Changing an antibody Fv against a ParE toxin

The target is the ParE toxin of the parDE type II toxin-antitoxin system from Cyclonatronum: MRVTFQPAAQKEMFESVAYYEQKDHGLGSKFLYEIDSTLSLISAYPESGTLLNAYARRVLLKGFPFGVVYRIYNNQIVILAIMHLRRKPNYWVKRS

The starting Fv, with its heavy chain (HC) and light chain (LC) each numbered sequentially, is: VH: EVQLVESGGGLVQPGGSLRLSCAASGYTFDIYTMNWVRQAPGKGLEWVGDIDPEDGSTNYNQNFKDRFTISRDKSKNTAYLQMNSLRAEDTAVYYCARPLLALPPFNALRYWGQGTLVTVSS VL: DIQMTQSPSSLSASVGDRVTITCRASESLSYDGYSGLNWFQQKPGKAPKLLIYSAYILESGVPSRFSGSGSGTDFTLTISSLQPEDFATYYCHQGLKSPWAFGQGTKVEIK

Here is the predicted structure of the unmutated complex.
């Protein structure tokens, strides 16, 4: 199943990668590796994520305080947010 | 673990044809583009083209567009490079490579096969 | 199409030297504060190995003596203290806009 990013989610991912890379060389890459692994899991098991509302699901990243928020739409997985878990819970809901 | 294995290289005469294969494993084949990159002996890297395995859409380096065709078989997790009307300058090692993510600007080719040698000689 | 130009084409250096390689793109590689510029290392008989992506992000397992900088059209790969295993050919690559492109390569040789 094809995976696509909402532009705001892609921006969040890039910002988080840059943040972690500034903290420690190679940490941005480790964050992206966990994103890649999580996307592979979501693609293989699209309904495995925890439901957040009527349409959106979340899978937590291993080793980072982030969740991948997504929906299934038109036989595609659409990434709605790369969400730090301390953000307001529903800030992404208008991104459908 | 992600693995890419090229095969199908060999010796071929000018004007001949050859089909290369790239067998992929260790990830969900459909969500990442597959790229072909070649390297002539003593020369630099040259991108040949890519394919989106989900819908089969392709992009090519214009130098190869009329002679080379990229395809895939989703059931075999395999991409192909069909090379026609081969010339001596097509002699190269051919690699397949997958990006970390299929999205610009993350089209960084993180995973590579070992390469397969194509020799075009009389 | 975006053209990628590396400088120099080759260089000779000793173990412990600081090595700098530059790459220029014919148009900006910026995308929302991210750069579509990647660096690869290749040793003879081996496939290329990703070193750096987004101009400055170090790939997993790459030593911290490697660093990247730059934005827009001008980029630099630096090896702060050259080691014996660093003698190789280095390529820049743009992954922002199809058709993708590599620079012509920079061969780093032992002096």

All structures and binding effects here are computed predictions, not measurements.

Candidate 1 makes two changes in CDR-H3: HC arginine 110 to asparagine and HC tyrosine 111 to valine. Arg110 rests against target Tyr33, while Tyr111 only grazes target Tyr33 and Asp36. Predicted binding is about unchanged relative to the working design, so neither change is kept. Asn110 hydrogen bonds to Tyr33, and Val111 has no lasting contact. The new bond may offset losses elsewhere, including the salt bridge from HC Arg98 to target Asp36.

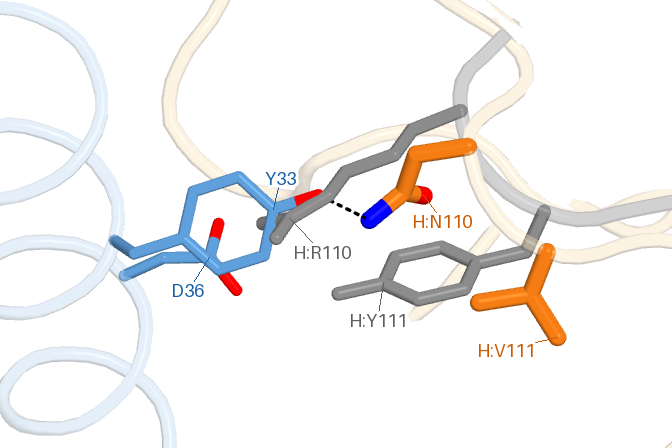
HC arginine 110 to asparagine and tyrosine 111 to valine near target Tyr33 and Asp36, with old side chains gray, new ones orange and target residues blue. Only one of the repeated predictions is pictured each time, with dashes for its possible hydrogen bonds; the description keeps to bonds found in a majority of the models.

Candidate 2 changes HC proline 105 to isoleucine in CDR-H3, where the proline brushes target Gln10. This binder is predicted to stick about as well as the working design and is set aside. Ile105 reaches Gln10 just as lightly, so the branched side chain apparently finds nothing more to grip. HC Leu101 and Phe106 lose contact with target Met13, at no evident cost.

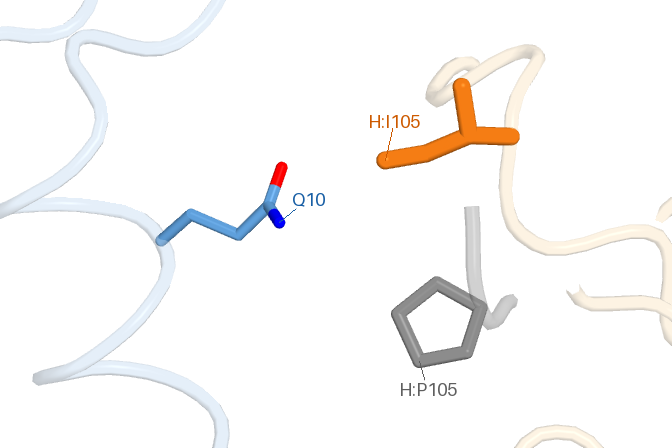
HC proline 105 to isoleucine near target Gln10, with the old binder laid onto the new pose.

Candidate 3 changes HC isoleucine 31 to valine in CDR-H1. The isoleucine lies against target Val3 and Ser43. Introducing valine decreases predicted affinity, so isoleucine stays. Val31 only skims target Met1 and Ser43 and no longer meets Val3. Valine is one carbon shorter, and that small loss of reach probably breaks a useful hydrophobic contact.

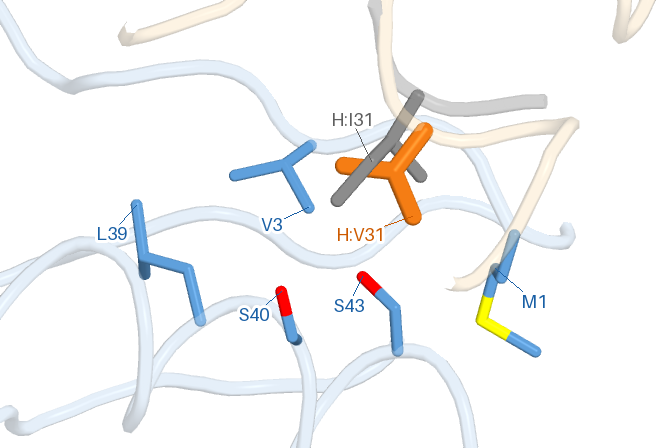
HC isoleucine 31 to valine, with target Met1, Val3, Leu39, Ser40 and Ser43.

Candidate 4 combines HC leucine 101 to isoleucine, in CDR-H3, with LC glutamate 59 to valine, in CDR-L2. Leu101 sits on target Met13, and Glu59 is at the fringe of target Ser29. The pair is predicted to be neutral for binding and is not adopted. Ile101 keeps Met13 and adds target Leu32, while Val59 remains peripheral. HC Tyr32 settles against target Asp36, but HC Phe106 leaves Met13, so gains and losses may cancel.

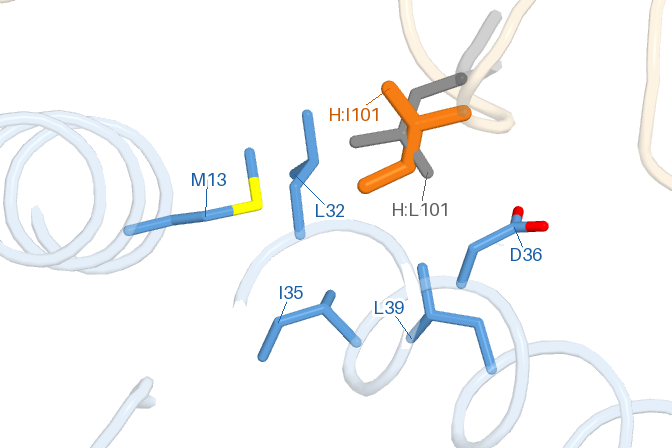
HC leucine 101 to isoleucine, with target Met13, Leu32, Ile35, Asp36 and Leu39.

Candidate 5 changes LC tyrosine 31 to leucine in CDR-L1, where the tyrosine makes only glancing contact with target Gln10. The variant shows essentially unchanged predicted binding, and the working design stands. Leu31 has no consistent contact with the target, while HC Phe106 picks up target Val17. In this pose the tyrosine seems to contribute too little to be missed.

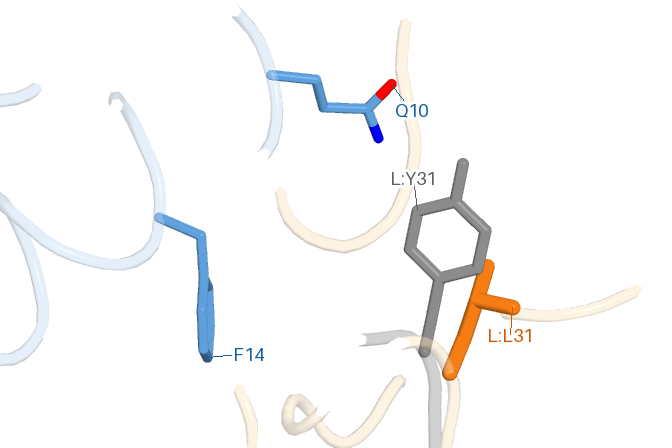
LC tyrosine 31 to leucine, with target Gln10 and Phe14.

Candidate 6 changes LC tyrosine 34 to tryptophan in CDR-L1. The tyrosine leans on target Phe14. In terms of predicted binding, this is neither a gain nor a loss, and tyrosine is retained. Trp34 meets the same Phe14 and finds no additional partner, which suggests that either ring covers the available hydrophobic surface.

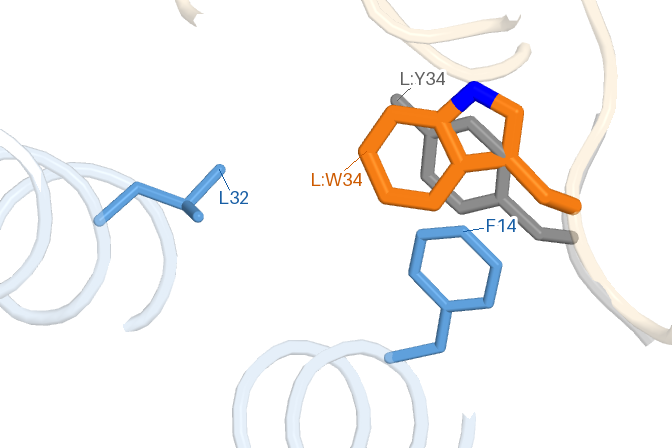
LC tyrosine 34 to tryptophan, with target Phe14 and Leu32.

Candidate 7 changes HC arginine 110, which rests on target Tyr33, to leucine. Predicted binding is weakened relative to the working design, so arginine stays. Leu110 still lies against Tyr33, and the contacts alone do not explain the drop. Since asparagine was tolerated in candidate 1, albeit with a second change, this position may prefer a polar group beside the tyrosine.

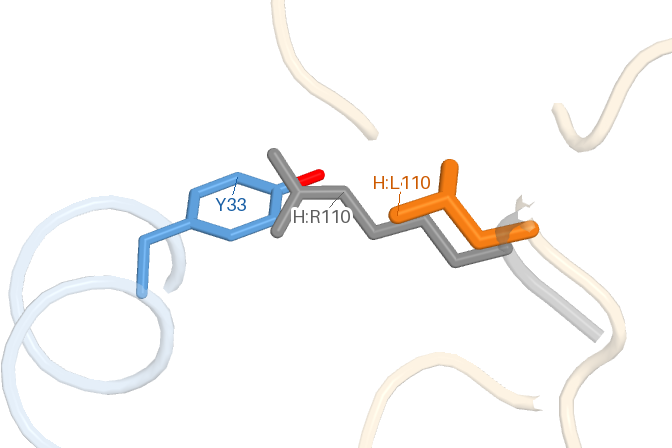
HC arginine 110 to leucine beside target Tyr33.

Candidate 8 pairs HC tyrosine 32 to aspartate, in CDR-H1, with HC leucine 101 to isoleucine. Tyr32 hydrogen bonds to target Asp36 and Ser40, and Leu101 touches target Met13. This binder is expected to stick about as well as the working design and is not carried forward. Asp32 gives up those bonds and places a negative charge near Asp36, which would normally be unfavorable. New hydrophobic contacts may compensate: Ile101 adds target Leu32, and HC Phe106 adds target Val17.

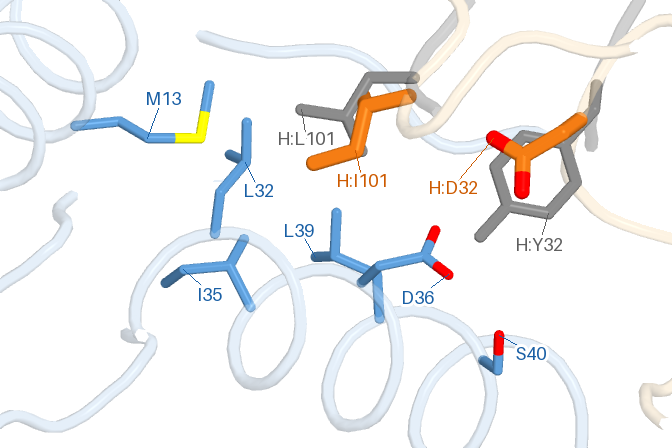
HC tyrosine 32 to aspartate and leucine 101 to isoleucine, with target Met13, Leu32, Ile35, Asp36, Leu39 and Ser40.

Candidate 9 changes HC threonine 28 to alanine in CDR-H1. The threonine sits against target Ser43. Introducing alanine increases predicted affinity, and this becomes the working design. Ala28 rests on target Ser40 instead, about one helical turn away. A likely reason is that a small side chain lets the loop fit more snugly against this serine-lined stretch of helix.

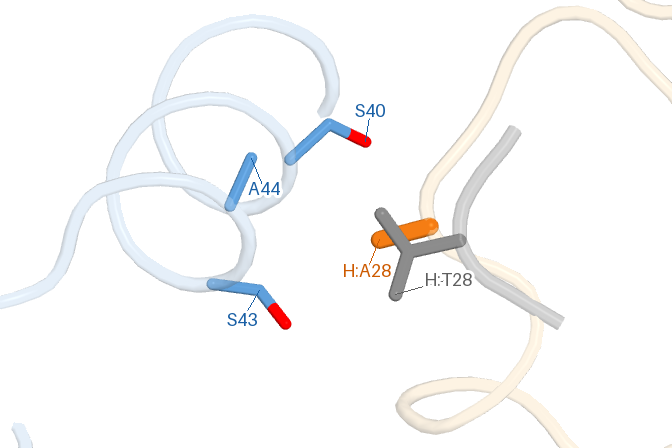
HC threonine 28 to alanine, with target Ser40, Ser43 and Ala44.

Candidate 10 combines HC leucine 103 to tyrosine, in CDR-H3, with LC isoleucine 57 to leucine, in CDR-L2. Leu103 contacts target Phe5 and Gln10, and Ile57 contacts target Phe14, Val17 and Glu21. The pair is predicted to hurt binding badly and is dropped. Tyr103 merely grazes target Val3 and Phe5, and Leu57 loses Phe14. Backbone hydrogen bonds from HC Pro104 to Gln10 and from LC Leu58 to Glu21 also vanish. Both loops seem to fit less well, though the blame cannot be divided between the changes.

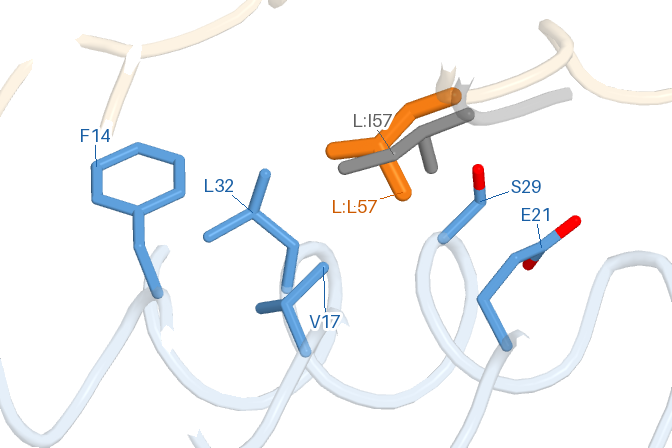
LC isoleucine 57 to leucine, with target Phe14, Val17, Glu21, Ser29 and Leu32.

Candidate 11 changes HC alanine 102 to phenylalanine in CDR-H3. The alanine has no stable contact with the target. The variant shows better predicted binding and becomes the working design, keeping HC Ala28. Phe102 nestles against target Val3, Phe5 and Leu39, probably filling a hydrophobic patch between strand and helix that a methyl group cannot reach. HC Ala28 also gains a backbone hydrogen bond to target Ser40, HC Leu101 reaches target Leu32, and LC Tyr31 hydrogen bonds to target Gln10.

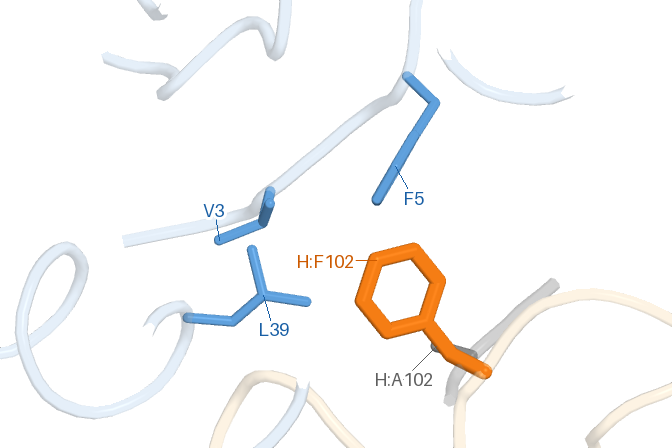
HC alanine 102 to phenylalanine, with target Val3, Phe5 and Leu39.

Candidate 12 combines HC leucine 101 to phenylalanine with LC isoleucine 57 to aspartate. Leu101 now contacts target Met13, Leu32, Ile35 and Asp36, while Ile57 lies on target Glu21. In terms of predicted binding, this is a large step backward, and both changes are discarded. The complex cannot be modelled with confidence, so no new contacts can be read. A ring might crowd position 101, and aspartate might repel Glu21, but both ideas are conjecture.

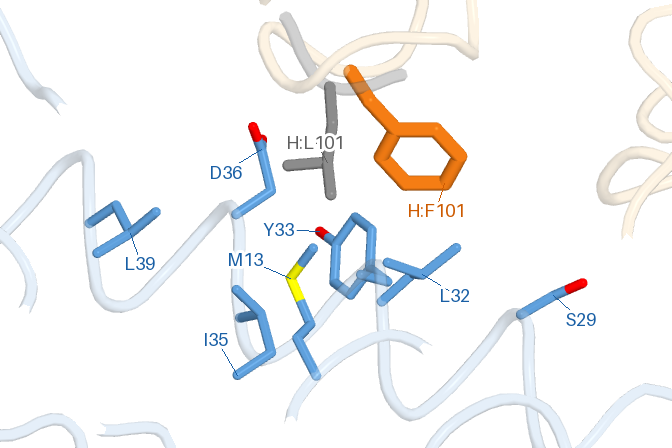
HC leucine 101 to phenylalanine, with target Met13, Ser29, Leu32, Tyr33, Ile35, Asp36 and Leu39.

Candidate 13 changes HC alanine 28 to tyrosine. The alanine rests on target Ser40 and hydrogen bonds to it through the backbone. Predicted binding is weakened relative to the working design, so alanine stays. Tyr28 spreads over target Ser40, Ser43 and Ala44, but the backbone bond disappears. HC Asp30 also loses a hydrogen bond to the backbone of target Met1, and HC Ile31 leaves target Val3. The bulky ring probably displaces CDR-H1, consistent with alanine outperforming threonine here.

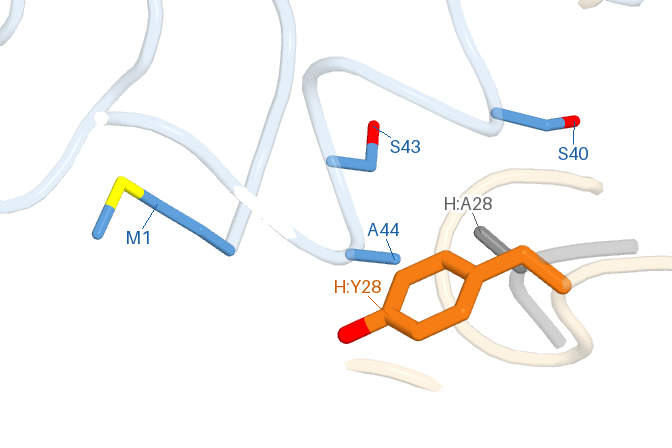
HC alanine 28 to tyrosine, with target Met1, Ser40, Ser43 and Ala44.

Candidate 14 changes HC leucine 101 to isoleucine on its own. The leucine contacts target Met13, Leu32, Ile35 and Asp36. This binder is predicted to stick less well than the working design and is not kept. Ile101 retains only Met13, HC Phe102 loses target Leu39, and HC Ala28 parts from target Ser40, despite new LC contacts with target Ala18 and Glu21. Isoleucine was tolerated in the paired changes of candidates 4 and 8, so its branching near the backbone may matter only now that Ala28 and Phe102 are in place.

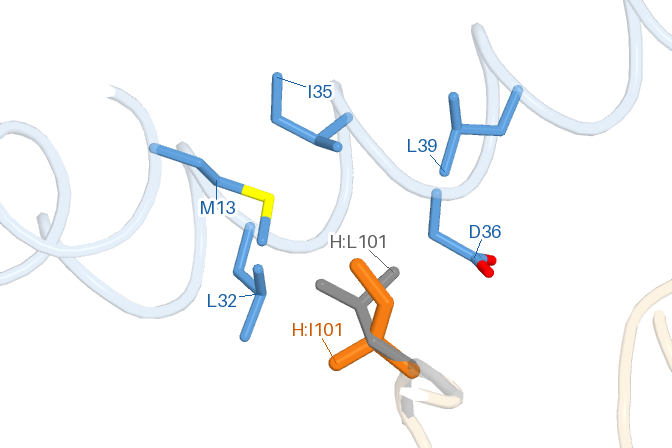
HC leucine 101 to isoleucine, with target Met13, Leu32, Ile35, Asp36 and Leu39.

Candidate 15 combines HC phenylalanine 106 to tyrosine, in CDR-H3, with LC tryptophan 100 to phenylalanine, in CDR-L3. Phe106 lies against target Met13, Phe14, Val17 and Leu32, while Trp100 has no sustained contact with the target. Introducing the pair increases predicted affinity, and both join the working design. Tyr106 keeps the same partners, and Phe100 still stays clear of the target. HC Leu103 gains target Phe14 and LC Tyr56 gains target Glu21, while HC Leu101 loses target Leu32, Ile35 and Asp36. The loops may settle differently, but the contacts give no clear explanation, and neither change can be credited alone.

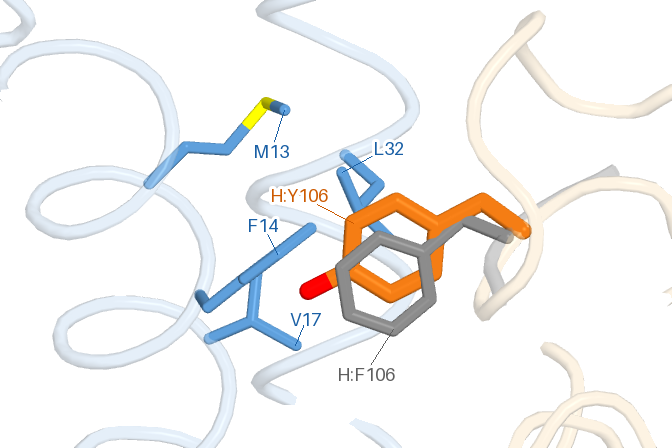
HC phenylalanine 106 to tyrosine, with target Met13, Phe14, Val17 and Leu32.

Candidate 16 changes HC arginine 98 to tyrosine at the base of CDR-H3. The arginine forms a salt bridge with target Asp36. The change is predicted to hurt binding severely, so arginine stays, and the complex has no reliable modelled pose. Tyrosine cannot supply the positive charge. Yet candidate 1 lost this bridge without penalty while keeping the arginine, so the residue may also help shape the loop.

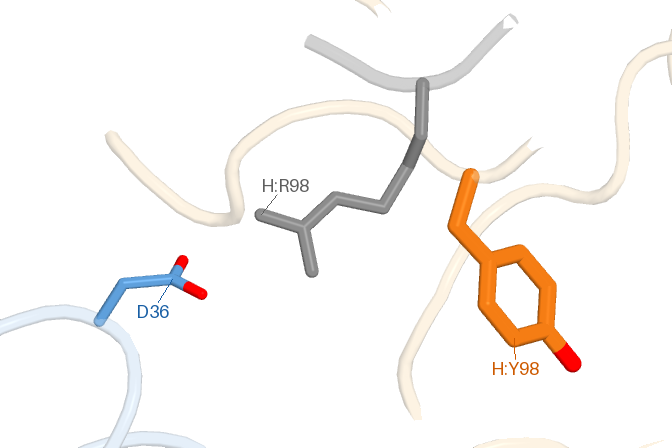
HC arginine 98 to tyrosine, with target Asp36.

Candidate 17 pairs HC leucine 101 to phenylalanine with LC tyrosine 34 to isoleucine. Leu101 touches target Met13, and Tyr34 touches target Phe14. The variant shows poorer predicted binding and is set aside. Ile34 keeps Phe14, and Phe101 reaches widely, to target Phe5, Met13, Leu32, Ile35, Asp36 and Leu39. However, HC Ala28 leaves target Ser40 and HC Ile31 leaves target Val3. The larger ring may gain its contacts at the expense of CDR-H1, although the LC change could also contribute.

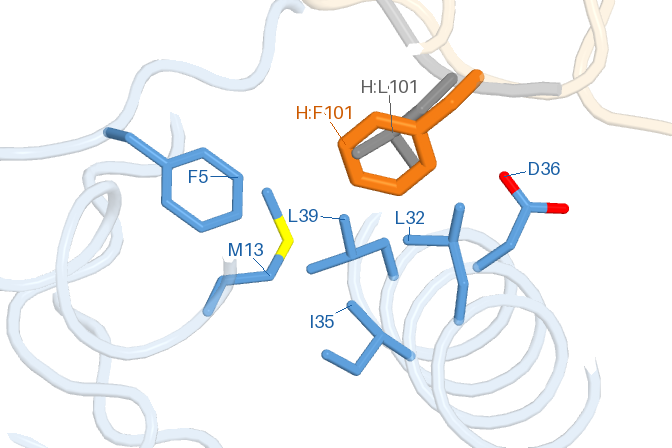
HC leucine 101 to phenylalanine, with target Phe5, Met13, Leu32, Ile35, Asp36 and Leu39.

Candidate 18 combines HC leucine 101 to tyrosine with LC isoleucine 57 to phenylalanine. Leu101 rests on target Met13, and Ile57 on target Glu21. In terms of predicted binding, the pair is a major setback, and neither change is kept. Tyr101 contacts target Phe5, Gln10, Met13 and Phe14 and hydrogen bonds to Gln10, while Phe57 covers target Val17, Ala18 and Glu21. Meanwhile, HC Glu54, Leu100 and Phe102 lose target Met1, Leu32 and Leu39, respectively. One or both rings probably shift the binder out of a better fit.

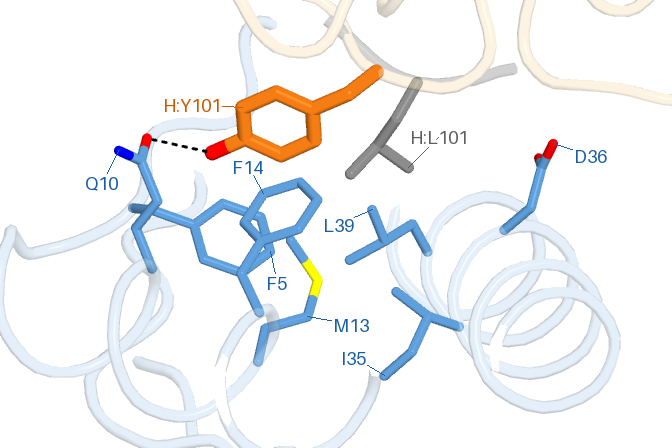
HC leucine 101 to tyrosine, with target Phe5, Gln10, Met13, Phe14, Ile35, Asp36 and Leu39.

The best design overall is candidate 15, which has a confidently modelled interface and is predicted to bind far better than the starting Fv. It carries HC threonine 28 to alanine, HC alanine 102 to phenylalanine, HC phenylalanine 106 to tyrosine and LC tryptophan 100 to phenylalanine.

Its sequence is: VH: EVQLVESGGGLVQPGGSLRLSCAASGYAFDIYTMNWVRQAPGKGLEWVGDIDPEDGSTNYNQNFKDRFTISRDKSKNTAYLQMNSLRAEDTAVYYCARPLLFLPPYNALRYWGQGTLVTVSS VL: DIQMTQSPSSLSASVGDRVTITCRASESLSYDGYSGLNWFQQKPGKAPKLLIYSAYILESGVPSRFSGSGSGTDFTLTISSLQPEDFATYYCHQGLKSPFAFGQGTKVEIK

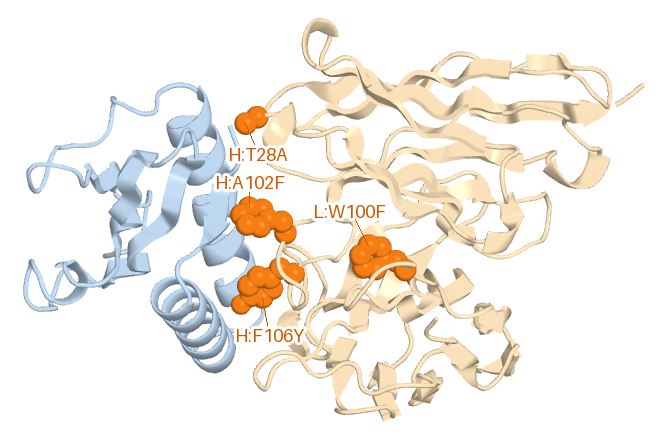
The whole final complex, with the target pale blue, the binder pale orange and the side chains that differ from the start as orange spheres.

For this target, the predictions favor a hydrophobic CDR-H3 at the center of the interface. Phenylalanine at HC 102 covers target Val3, Phe5 and Leu39, and an aromatic ring at HC 106 covers target Met13, Phe14, Val17 and Leu32, with leucines at HC 100, 101 and 103 alongside. In CDR-H1, they favor a small residue at HC 28 against target Ser40 and the reach of isoleucine at HC 31 toward target Val3. Tyrosine or tryptophan at LC 34 suits target Phe14.

Around that center, the favored design pairs HC Arg98 with target Asp36 and keeps a polar residue at HC 110. It also retains contacts that no candidate tests directly: salt bridges from HC Asp52 and Asp55 to target Arg2, and hydrogen bonds from LC Tyr53 and the LC Leu58 backbone to target Ser29.

The predictions disfavor bulk at HC 28, valine at HC 31, tyrosine at HC 98, leucine at HC 110 and, in the improved design, isoleucine at HC 101. Aromatic residues at HC 101, tyrosine at HC 103 and replacements for LC Ile57 also fare poorly, though they appear only in paired changes. A larger side chain is favored where it fills unoccupied hydrophobic surface while its neighbors keep their contacts.